# Interface replacements in a minibinder for a GCN5-related N-acetyltransferase

A tryptophan on a surface helix was the most distinctive residue of the site on the target, a GCN5-related N-acetyltransferase from Rhodobacterales. The binder was a 75-residue minibinder. All structures here were modelled, so every effect on binding is a prediction rather than a measurement.

Target sequence: MQSEAPPIVTLRPSRPADIVAHAKITPSPEIARMYGAGSGDLPSPSPDRSAAWFDWLNSHPFARIIACDDVAVGAVRLHGLNKTDCRARLAIGLFSEADLGHGIGRRAIALTLDHAFTAMALHRVDLRVLAFNTRAIRCYTACGFTHEGTERDAALIDGAFHDDWIMSILSHEHPVAD

Starting binder: SLEKRVEEAEKKAREILEKVREEIKGHKKFAISVRYKNKVYEFVLRGNGKLVFVKEGGWRSLDDPDLDYEIRPIN

Structure prediction before any mutation:
């Protein structure tokens, strides 16, 4: 008899073993398109690219591996940090389509916002999301992000123009764990 | 093609790195984001001087629309 408990989602610093895990990912055209890649624009996996990805991730003011039962399933980062205006931009990605739709992203975002609004003393976190990425928009909305505006025809993907949504959350809008 | 866009973005990244040589002196590894044709190209400059392409990102990958690049040291 096995319990089907929900996976435990944690954020942790990257570590060298994550390079190997990243190198094993089969690129997903669906995931890549949700981040604005064209159908022919998937770079081939390679150990050099995964090591560069690891270093690139660690260049951000805040970046974490999303772990699900201790297995790396994605990464989340804050970029565009403006300490004077107390704001940053959030970007998140899961490695595999199999991990979509299980609440992993929502948990990872919530943990990131906890850190942003406490340890980093930010007031505002925002993001950009393609208007057709309804899964991500529902996830951000469930996390408390508000649609703030639309950058019309801001992305050209496979010869077609698409809108980018601006979504944001303010510190008082995020429930803080006691 | 992605390959051609990456080649051109890499040329721009190398020009930028040469211009800022003194500012980055004392560090050997960097992430560099370069805007080219309304996309952002992410590279890592490794300790051996090799630029390795990481990913192509949308225009939104650099916050300030007037910035053409960003360089971040890696510890």
């Amino acid at each position: 008899m096995q319990s089907e408990a929900p996976p435990i989602v944690t954020l942790r610093p990257s570590r060298p073993a994550d390079i190997v895990a990243h190198a094993k990912i089969t690129p997903s055209p669906e995931i890549a398109r949700m981040y604005g890649a064209g159908s022919g624009d998937l770079p081939s996996p390679s150990p050099d690219r995964s090591a560069a990805w690891f270093d690139w991730l660690n260049s951000h003011p805040f970046a974490r591996i999303i772990a699900c039962d201790d297995v790396a399933v994605g990464a989340v980062r804050l970029h565009g940090l403006n300490k004077t205006d107390c704001r940053a931009r959030l970007a998140i990605g899961l490695f595999s389509e199999a991990d979509l739709g299980h609440g992993i992203g929502r948990r990872a975002i919530a943990l990131t916002l906890d850190h942003a609004f406490t340890a980093m003393a930010l007031h505002r976190v925002d993001l950009r999301v393609l208007a057709f990425n309804t899964r991500a928009i529902r996830c951000y909305t469930a996390c408390g992000f508000t649609h703030e505006g639309t950058e019309r025809d801001a992305a050209l993907i496979d010869g077609a123009f698409h809108d980018d949504w601006i979504m944001s959350i303010l510190s008082h809008e995020h429930p803080v764990a006691d | 093609s992605l390959e051609k866009r990456v080649e051109e973005a890499e040329k721009k990244a190398r020009e930028i790195l040469e211009k800022v040589r003194e500012e980055i002196k004392g560090h050997k590894k960097f992430a560099i984001s370069v805007r080219y044709k309304n996309k952002v190209y992410e590279f890592v400059l490794r300790g051996n001087g090799k630029l390795v392409f990481v990913k192509e990102g949308g225009w939104r990958s650099l916050d300030d629309p007037d910035l053409d690049y960003e360089i971040r040291p890696i510890n």

The binder laid its β-sheet against that helix. Its Glu42, Val44, Val54 and Lys55 surrounded target Trp56, and its Val44, Val52 and Val54 covered target Ala52. Binder Lys29 and Lys50 formed salt bridges with target Asp55 and Asp48, respectively, while a binder loop reached target Arg89, Arg128 and Asp164. Each candidate was made from the best design so far and compared with it.

## 1. F53L+I74V

The sequence containing F53L+I74V was predicted to bind more loosely. Binder Phe53, in strand 3, had rested against target Pro43, whereas leucine lost that contact and made a backbone hydrogen bond to target Arg49. Binder Leu2 also left the proline. Binder Val74 still touched target Asp55, so reduced packing around the proline was the likelier cause.

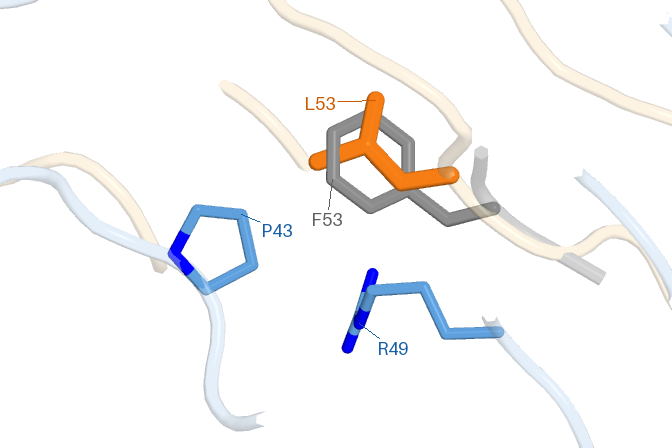
F53L beside target Pro43 and Arg49, with the old side chain gray, the new one orange and target residues blue. These views use one predicted model apiece and draw its polar contacts as dashes; the discussion ignores those that don't recur across predictions.

## 2. R5K+K55R

Introduced into the binder, R5K+K55R left predicted affinity about the same and was not kept. Binder position 5, in helix 1, lost its salt bridge to target Asp41, suggesting that this pair contributed little. Binder Arg55 behaved like the lysine, lying against target Trp56 with its positive charge near target Arg77.

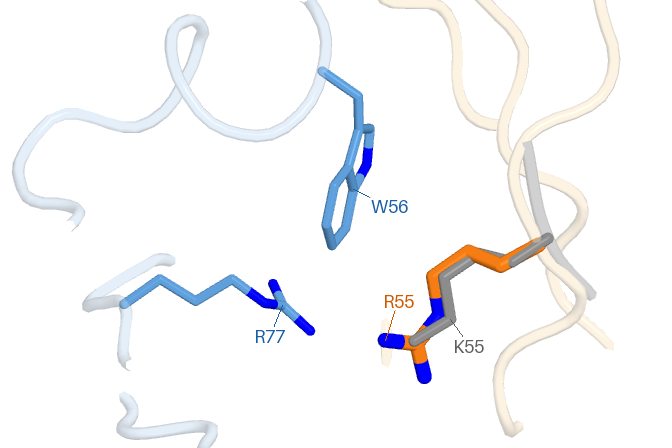
K55R beside target Trp56 and Arg77.

## 3. K29G+E42I+V52L+E56D

K29G+E42I+V52L+E56D appeared to impair modelled binding. Glycine removed the salt bridge from binder Lys29 to target Asp55, and binder Ile42 touched target Trp56 but could not hydrogen-bond to it as glutamate had. Target Asp48 lost its contacts with binder positions 50 and 52, while binder position 56 remained unengaged. The lost polar pairings may together explain the decline.

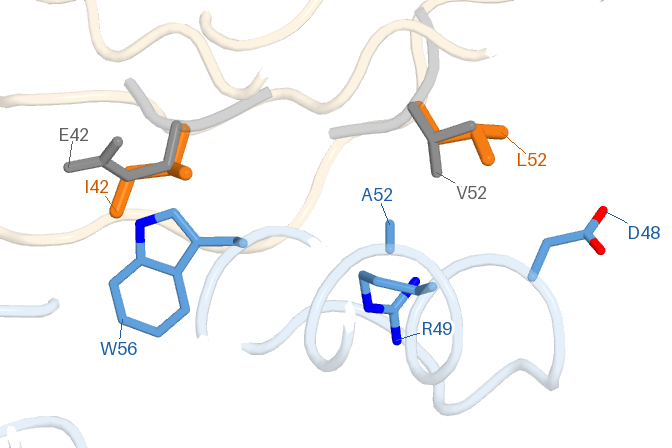
V52L and E42I beside target Asp48, Arg49, Ala52 and Trp56.

## 4. V44A+I74Q

Against V44A+I74Q, the starting design remained the better predicted binder. Binder Val44, in strand 2, had spanned target Ala52, Asp55 and Trp56, but alanine reached only the first. Binder Gln74 preserved the contact with target Asp55, which pointed to thinner packing at position 44, although neither replacement was tried alone.

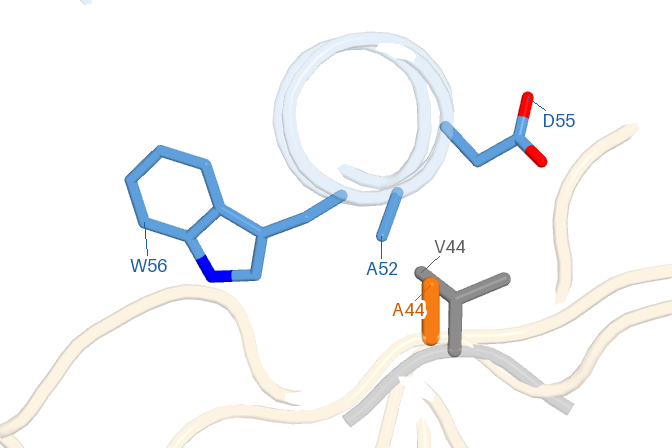
V44A beside target Ala52, Asp55 and Trp56.

## 5. V52Q

With V52Q, computed binding stayed roughly level. Glutamine kept the valine's contacts with target Asp48 and Ala52 and also reached target Arg49. This strand 3 position seemed to tolerate a polar side chain, perhaps because it bordered charged residues. Valine was retained.

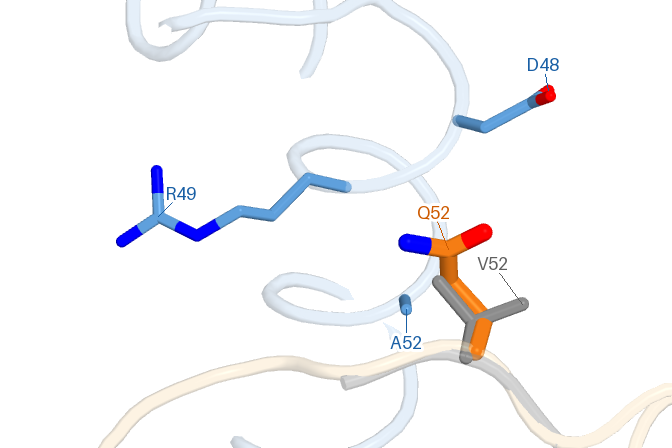
V52Q beside target Asp48, Arg49 and Ala52.

## 6. A31L+F53I+E56D+R72N

The A31L+F53I+E56D+R72N candidate was predicted to be a far poorer binder. It could not be placed reliably on the target, so its contacts were unknown. Previously, binder Arg72 had hydrogen-bonded to target Ser59, binder Phe53 had met target Pro43, and binder Ala31 had grazed target Trp56 and Ser59. Shortening the arginine may have contributed.

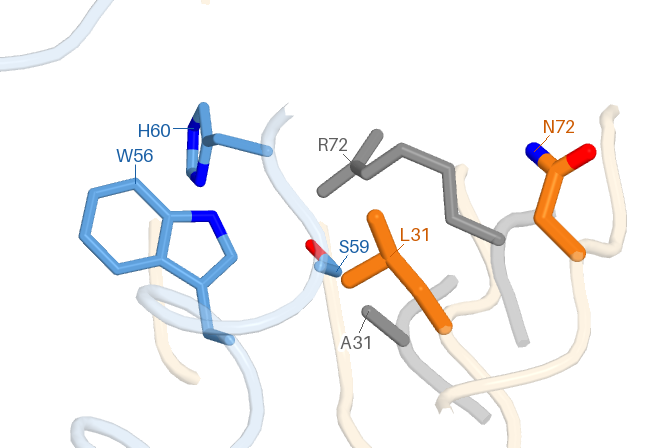
R72N and A31L beside target Trp56, Ser59 and His60.

## 7. V44R+V54I+K55L+R72T

The sequence containing V44R+V54I+K55L+R72T was expected to bind far more loosely, and no dependable complex emerged. Binder Val44, Val54 and Lys55 had all touched target Trp56, and binder Arg72 had held target Ser59. A long, charged arginine among the valines could have disrupted packing against the helix, but the four effects could not be separated.

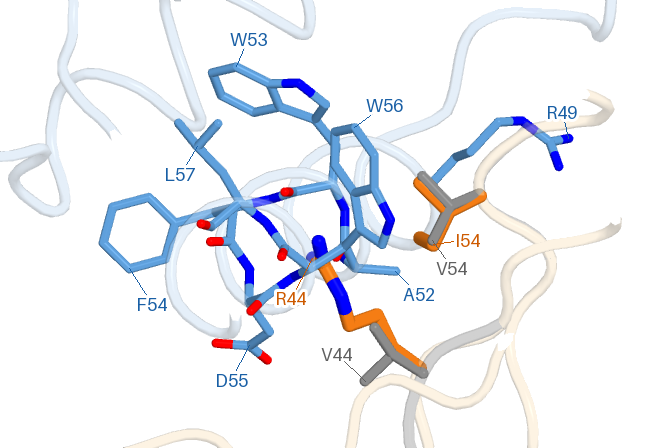
V54I and V44R, laid onto the earlier design's pose, with target Arg49 and Ala52 through Leu57.

## 8. K29Y+F53E+D63Y+I74R

Introducing K29Y+F53E+D63Y+I74R severely compromised predicted affinity and left the binder's placement uncertain. The tyrosines replaced the salt-bridge partners of target Asp55 and Arg89. Charged residues also took the place of nonpolar ones that had lain against target Pro43 and Asp55. No single cause could be identified.

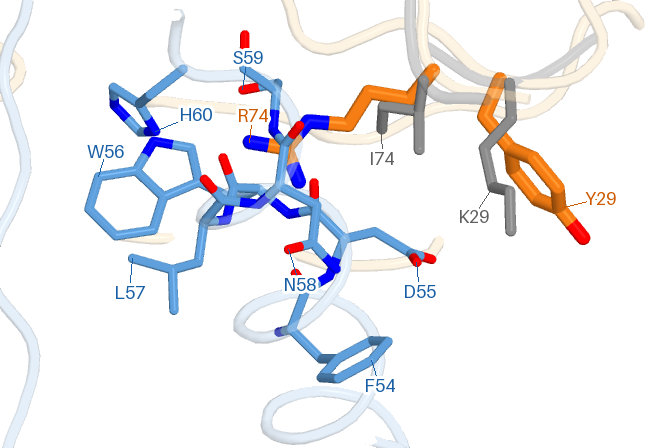
I74R and K29Y, laid onto the earlier design's pose, with target Phe54 through His60.

## 9. A31S+R46K+R72E+P73G

A31S+R46K+R72E+P73G appeared to weaken modelled binding greatly. In strand 4, binder Glu72 still touched target Ser59 but lost the arginine's hydrogen bonds to its side chain and backbone. A new bond from binder Ser31 to that serine apparently did not compensate. Binder Lys46 lost a marginal contact with target Asp48, and glycine at position 73 may have loosened the strand.

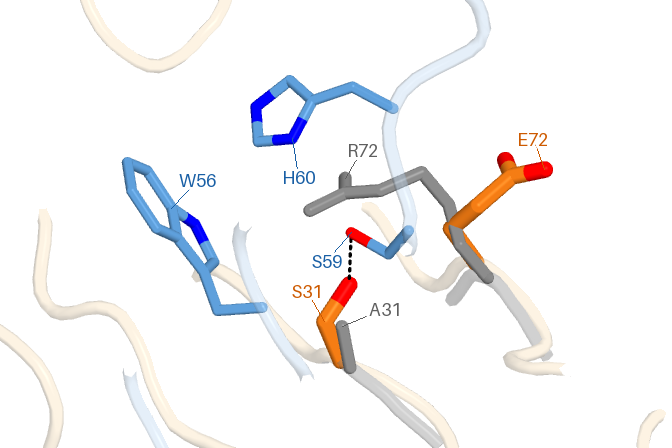
R72E and A31S beside target Trp56, Ser59 and His60.

## 10. D63A

D63A outperformed the starting design in predicted binding and was carried forward. Binder Asp63, in a loop, had touched target Gly80 and formed a salt bridge with target Arg89, whereas alanine simply packed against that arginine.

Elsewhere, binder Gly58 gained a backbone hydrogen bond with target Tyr35, binder Arg46 bonded to the backbone of target Asp48, and binder Arg72 met target His60. The small side chain may have let the binder settle into a fit worth more than the salt bridge, since exposed charge pairs compete with water.

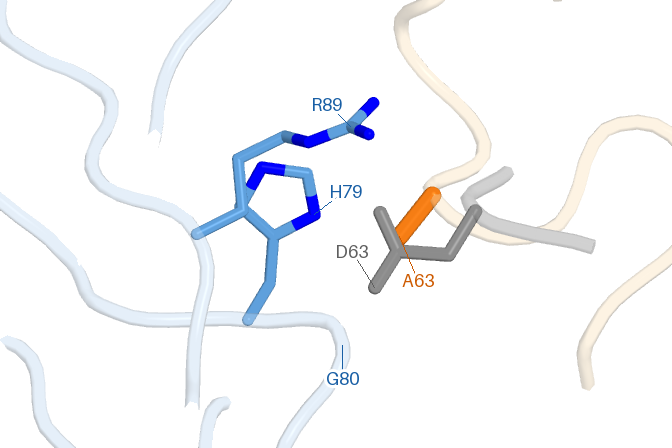
D63A beside target His79, Gly80 and Arg89.

## 11. R46Y+R60S

With R46Y+R60S, computed binding rose, and both replacements joined D63A. Binder Arg46 had paired with target Asp48, while tyrosine instead lay against target Asp55 and hydrogen-bonded to it. Binder Ser60 exchanged a salt bridge with target Asp164 for a hydrogen bond, keeping its backbone bond to target Arg89 and its contact with target Arg128. Neutral donors thus seemed to suit these aspartates, though neither replacement could be credited alone.

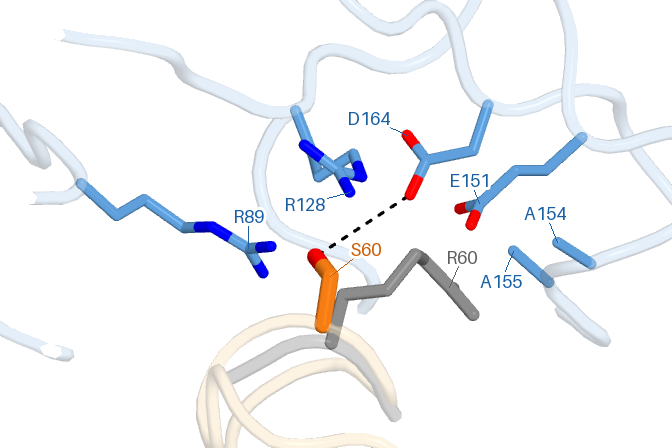
R60S among target residues including Arg89, Arg128 and Asp164.

## 12. K55F+A63S

The K55F+A63S candidate was a much weaker binder in the prediction. Binder Phe55 left target Trp56 for target Ala37, Asp41 and Pro43, and binder Ser63 touched target Gly80 instead of Arg89. Binder Ser60 lost its hold on target Arg89 and Arg128. New hydrogen bonds to target Trp53 and Tyr35 apparently failed to offset this rearrangement.

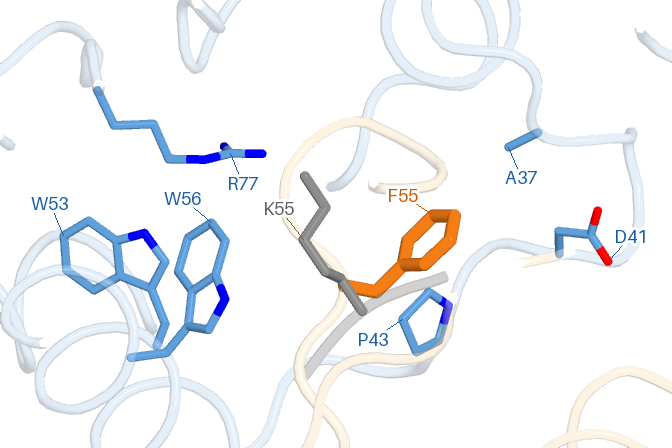
K55F beside target Ala37, Asp41, Pro43, Trp53, Trp56 and Arg77.

## 13. V52K+K55W+A63W+R72L

The sequence containing V52K+K55W+A63W+R72L was predicted to bind much more loosely. Binder Lys52 gave up packing on target Ala52 and took over the salt bridge to target Asp48 from binder Lys50. Binder Leu72 could not hydrogen-bond to target Ser59. Binder Trp55 reached target Tyr35 and Trp56, and binder Trp63 met target Arg89, but binder Ser60 again lost target Arg89 and Arg128, possibly because the added bulk shifted its loop.

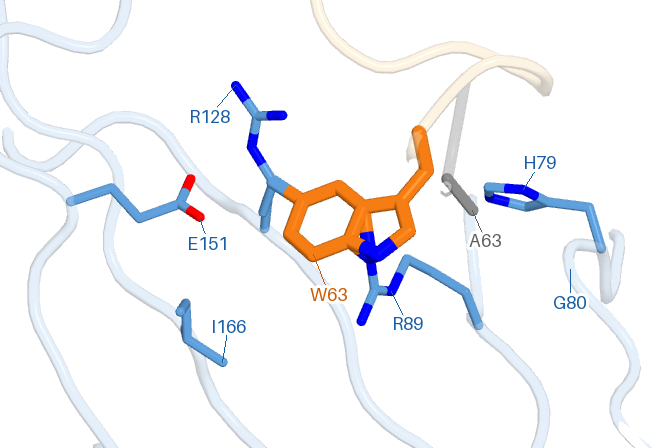
A63W among target residues including His79, Gly80, Arg89 and Arg128.

## 14. D64N

Introduced alone, D64N roughly conserved predicted affinity and was not kept. Neither aspartate nor asparagine at this binder loop position made a lasting target contact, consistent with its charge mattering little.

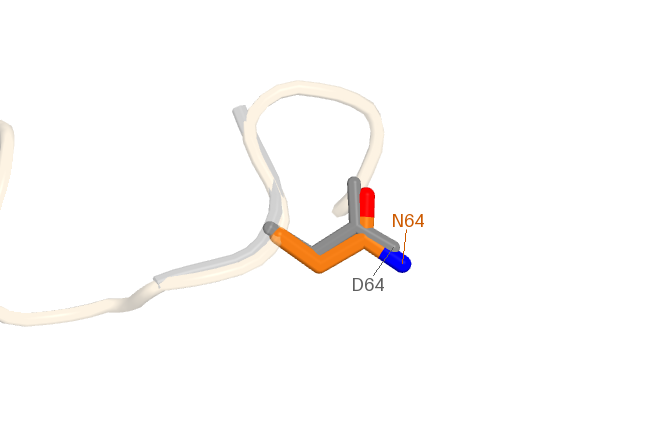
D64N, with no target residue close enough to be drawn.

## 15. V44M+Y46K

V44M+Y46K appeared to reduce modelled binding. Binder Met44 touched target Ala52, Asp55 and Trp56, just as valine had. Binder Lys46, however, lost the tyrosine's hydrogen bond and packing with target Asp55 and found no other partner. That loss was the more visible explanation, despite new contacts with target Gly38, Arg49 and Arg89, although a cost from methionine remained possible.

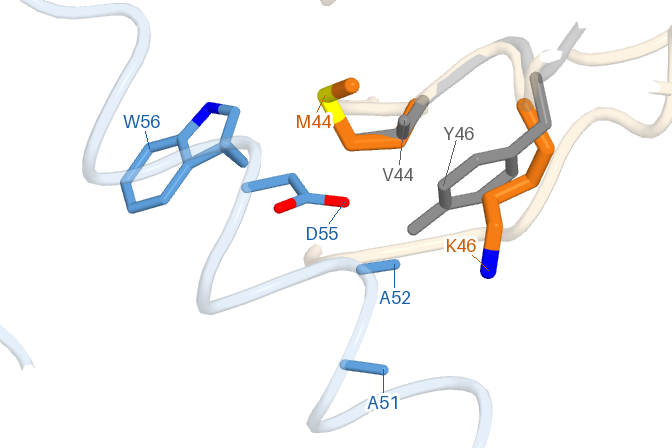
V44M and Y46K beside target Ala51, Ala52, Asp55 and Trp56.

## 16. K50F+I74P

Against K50F+I74P, the best design so far remained by far the better predicted binder. The candidate had no trustworthy bound arrangement, so explanations were tentative. Phenylalanine could not reproduce the salt bridge from binder Lys50 to target Asp48, and proline may have distorted the segment where binder Ile74 had touched target Asp55 and Ser59.

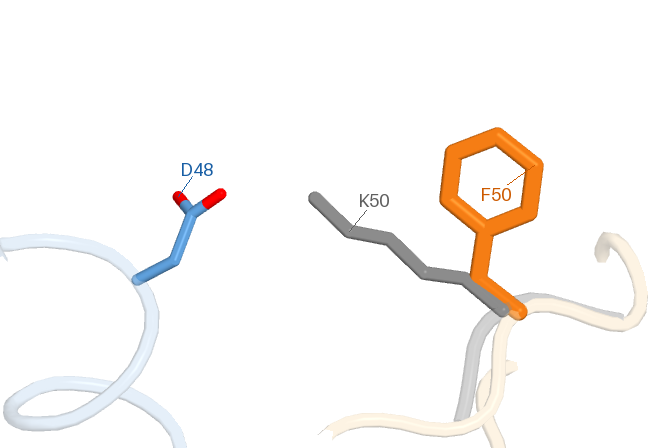
K50F, laid onto the earlier design's pose, with target Asp48.

## 17. K55M+G58P+I74V+N75K

With K55M+G58P+I74V+N75K, computed binding went up, and all four replacements were carried forward. Binder Met55 kept the packing against target Trp56 without placing a positive charge near target Arg77. Binder Pro58 rested on target Tyr35, which glycine had only brushed.

At the binder's C terminus, Val74 kept target Asp55 but lost target Ser59. Binder Lys75, unlike the unengaged asparagine, hydrogen-bonded to the backbone of target Asn58, His60 and Pro61, the first through its own backbone. Reduced repulsion, added packing and an anchored terminus could each have helped.

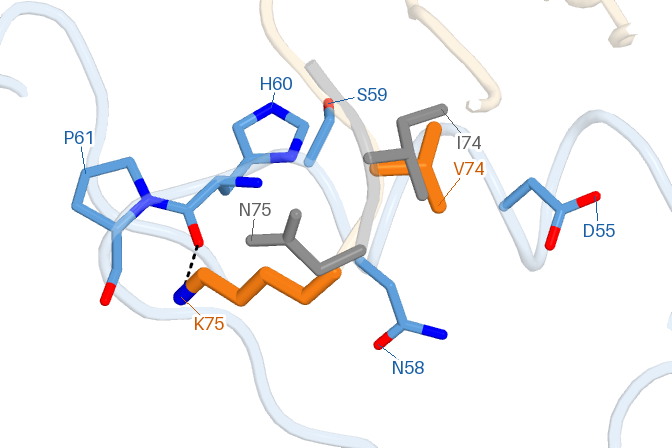
I74V and N75K beside target Asp55, Asn58, Ser59, His60 and Pro61.

## 18. A31I+K39L+K50R+A63L

The A31I+K39L+K50R+A63L candidate was predicted to be a greatly impaired binder. Binder Leu39 lost the lysine's hydrogen bonds to the backbone of target Gly36 and Leu156, and binder Leu63 lost target Arg89. Binder Arg50 preserved the salt bridge to target Asp48. The larger binder Ile31 touched target Ser59 as well as Trp56 but may have crowded its neighbours: binder Glu42 lost its hydrogen bond to that tryptophan, binder Val44 its packing there, and binder Tyr46 its packing on target Asp55.

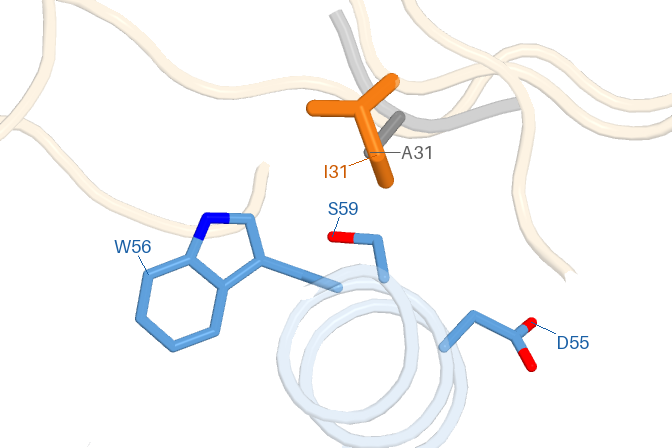
A31I beside target Asp55, Trp56 and Ser59.

## The best design and the target's preferences

Candidate 17 was the best overall, with far better predicted binding than the start. It carried R46Y+K55M+G58P+R60S+D63A+I74V+N75K.

Final binder: SLEKRVEEAEKKAREILEKVREEIKGHKKFAISVRYKNKVYEFVLYGNGKLVFVMEGPWSSLADPDLDYEIRPVK

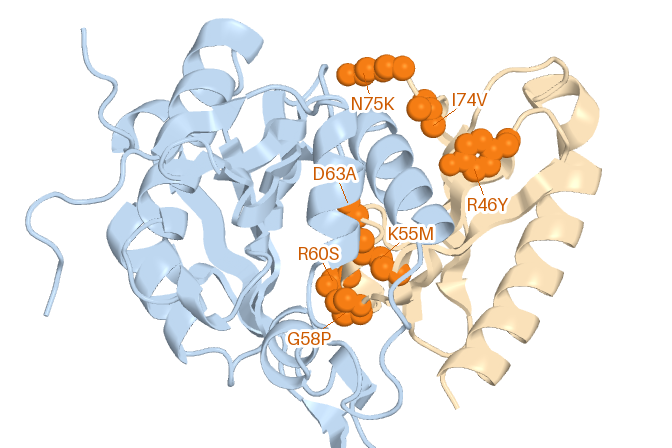
The final complex, with the target pale blue, the binder pale orange and side chains that differ from the start as orange spheres.

The predictions favored a compact nonpolar patch over target Ala52 and Trp56, built from binder Ala31, Val44, Val54 and a flexible, uncharged Met55. Beside it, binder Phe53 covered target Pro43 and binder Pro58 met target Tyr35. Binder position 52 accepted valine or glutamine.

Around that patch, they favored matched polar partners: binder Glu42 for target Trp56, binder Lys29 and Tyr46 for target Asp55, binder Lys50 for target Asp48, and binder Arg72 for target Ser59. Binder Lys39 and Lys75 supplied hydrogen bonds to the target backbone. Near target Arg89, the preferred binder residues were small, with serine at 60 and alanine at 63, the only improvement isolated by a single replacement.

The predictions disfavored candidates that replaced binder Val44, Phe53 or Arg72, put an aromatic ring at position 55 or bulk at 31 or 63, or removed the charge at 29, 39 or 50. These changes always came with others, so they are best treated as cautions rather than separately established rules.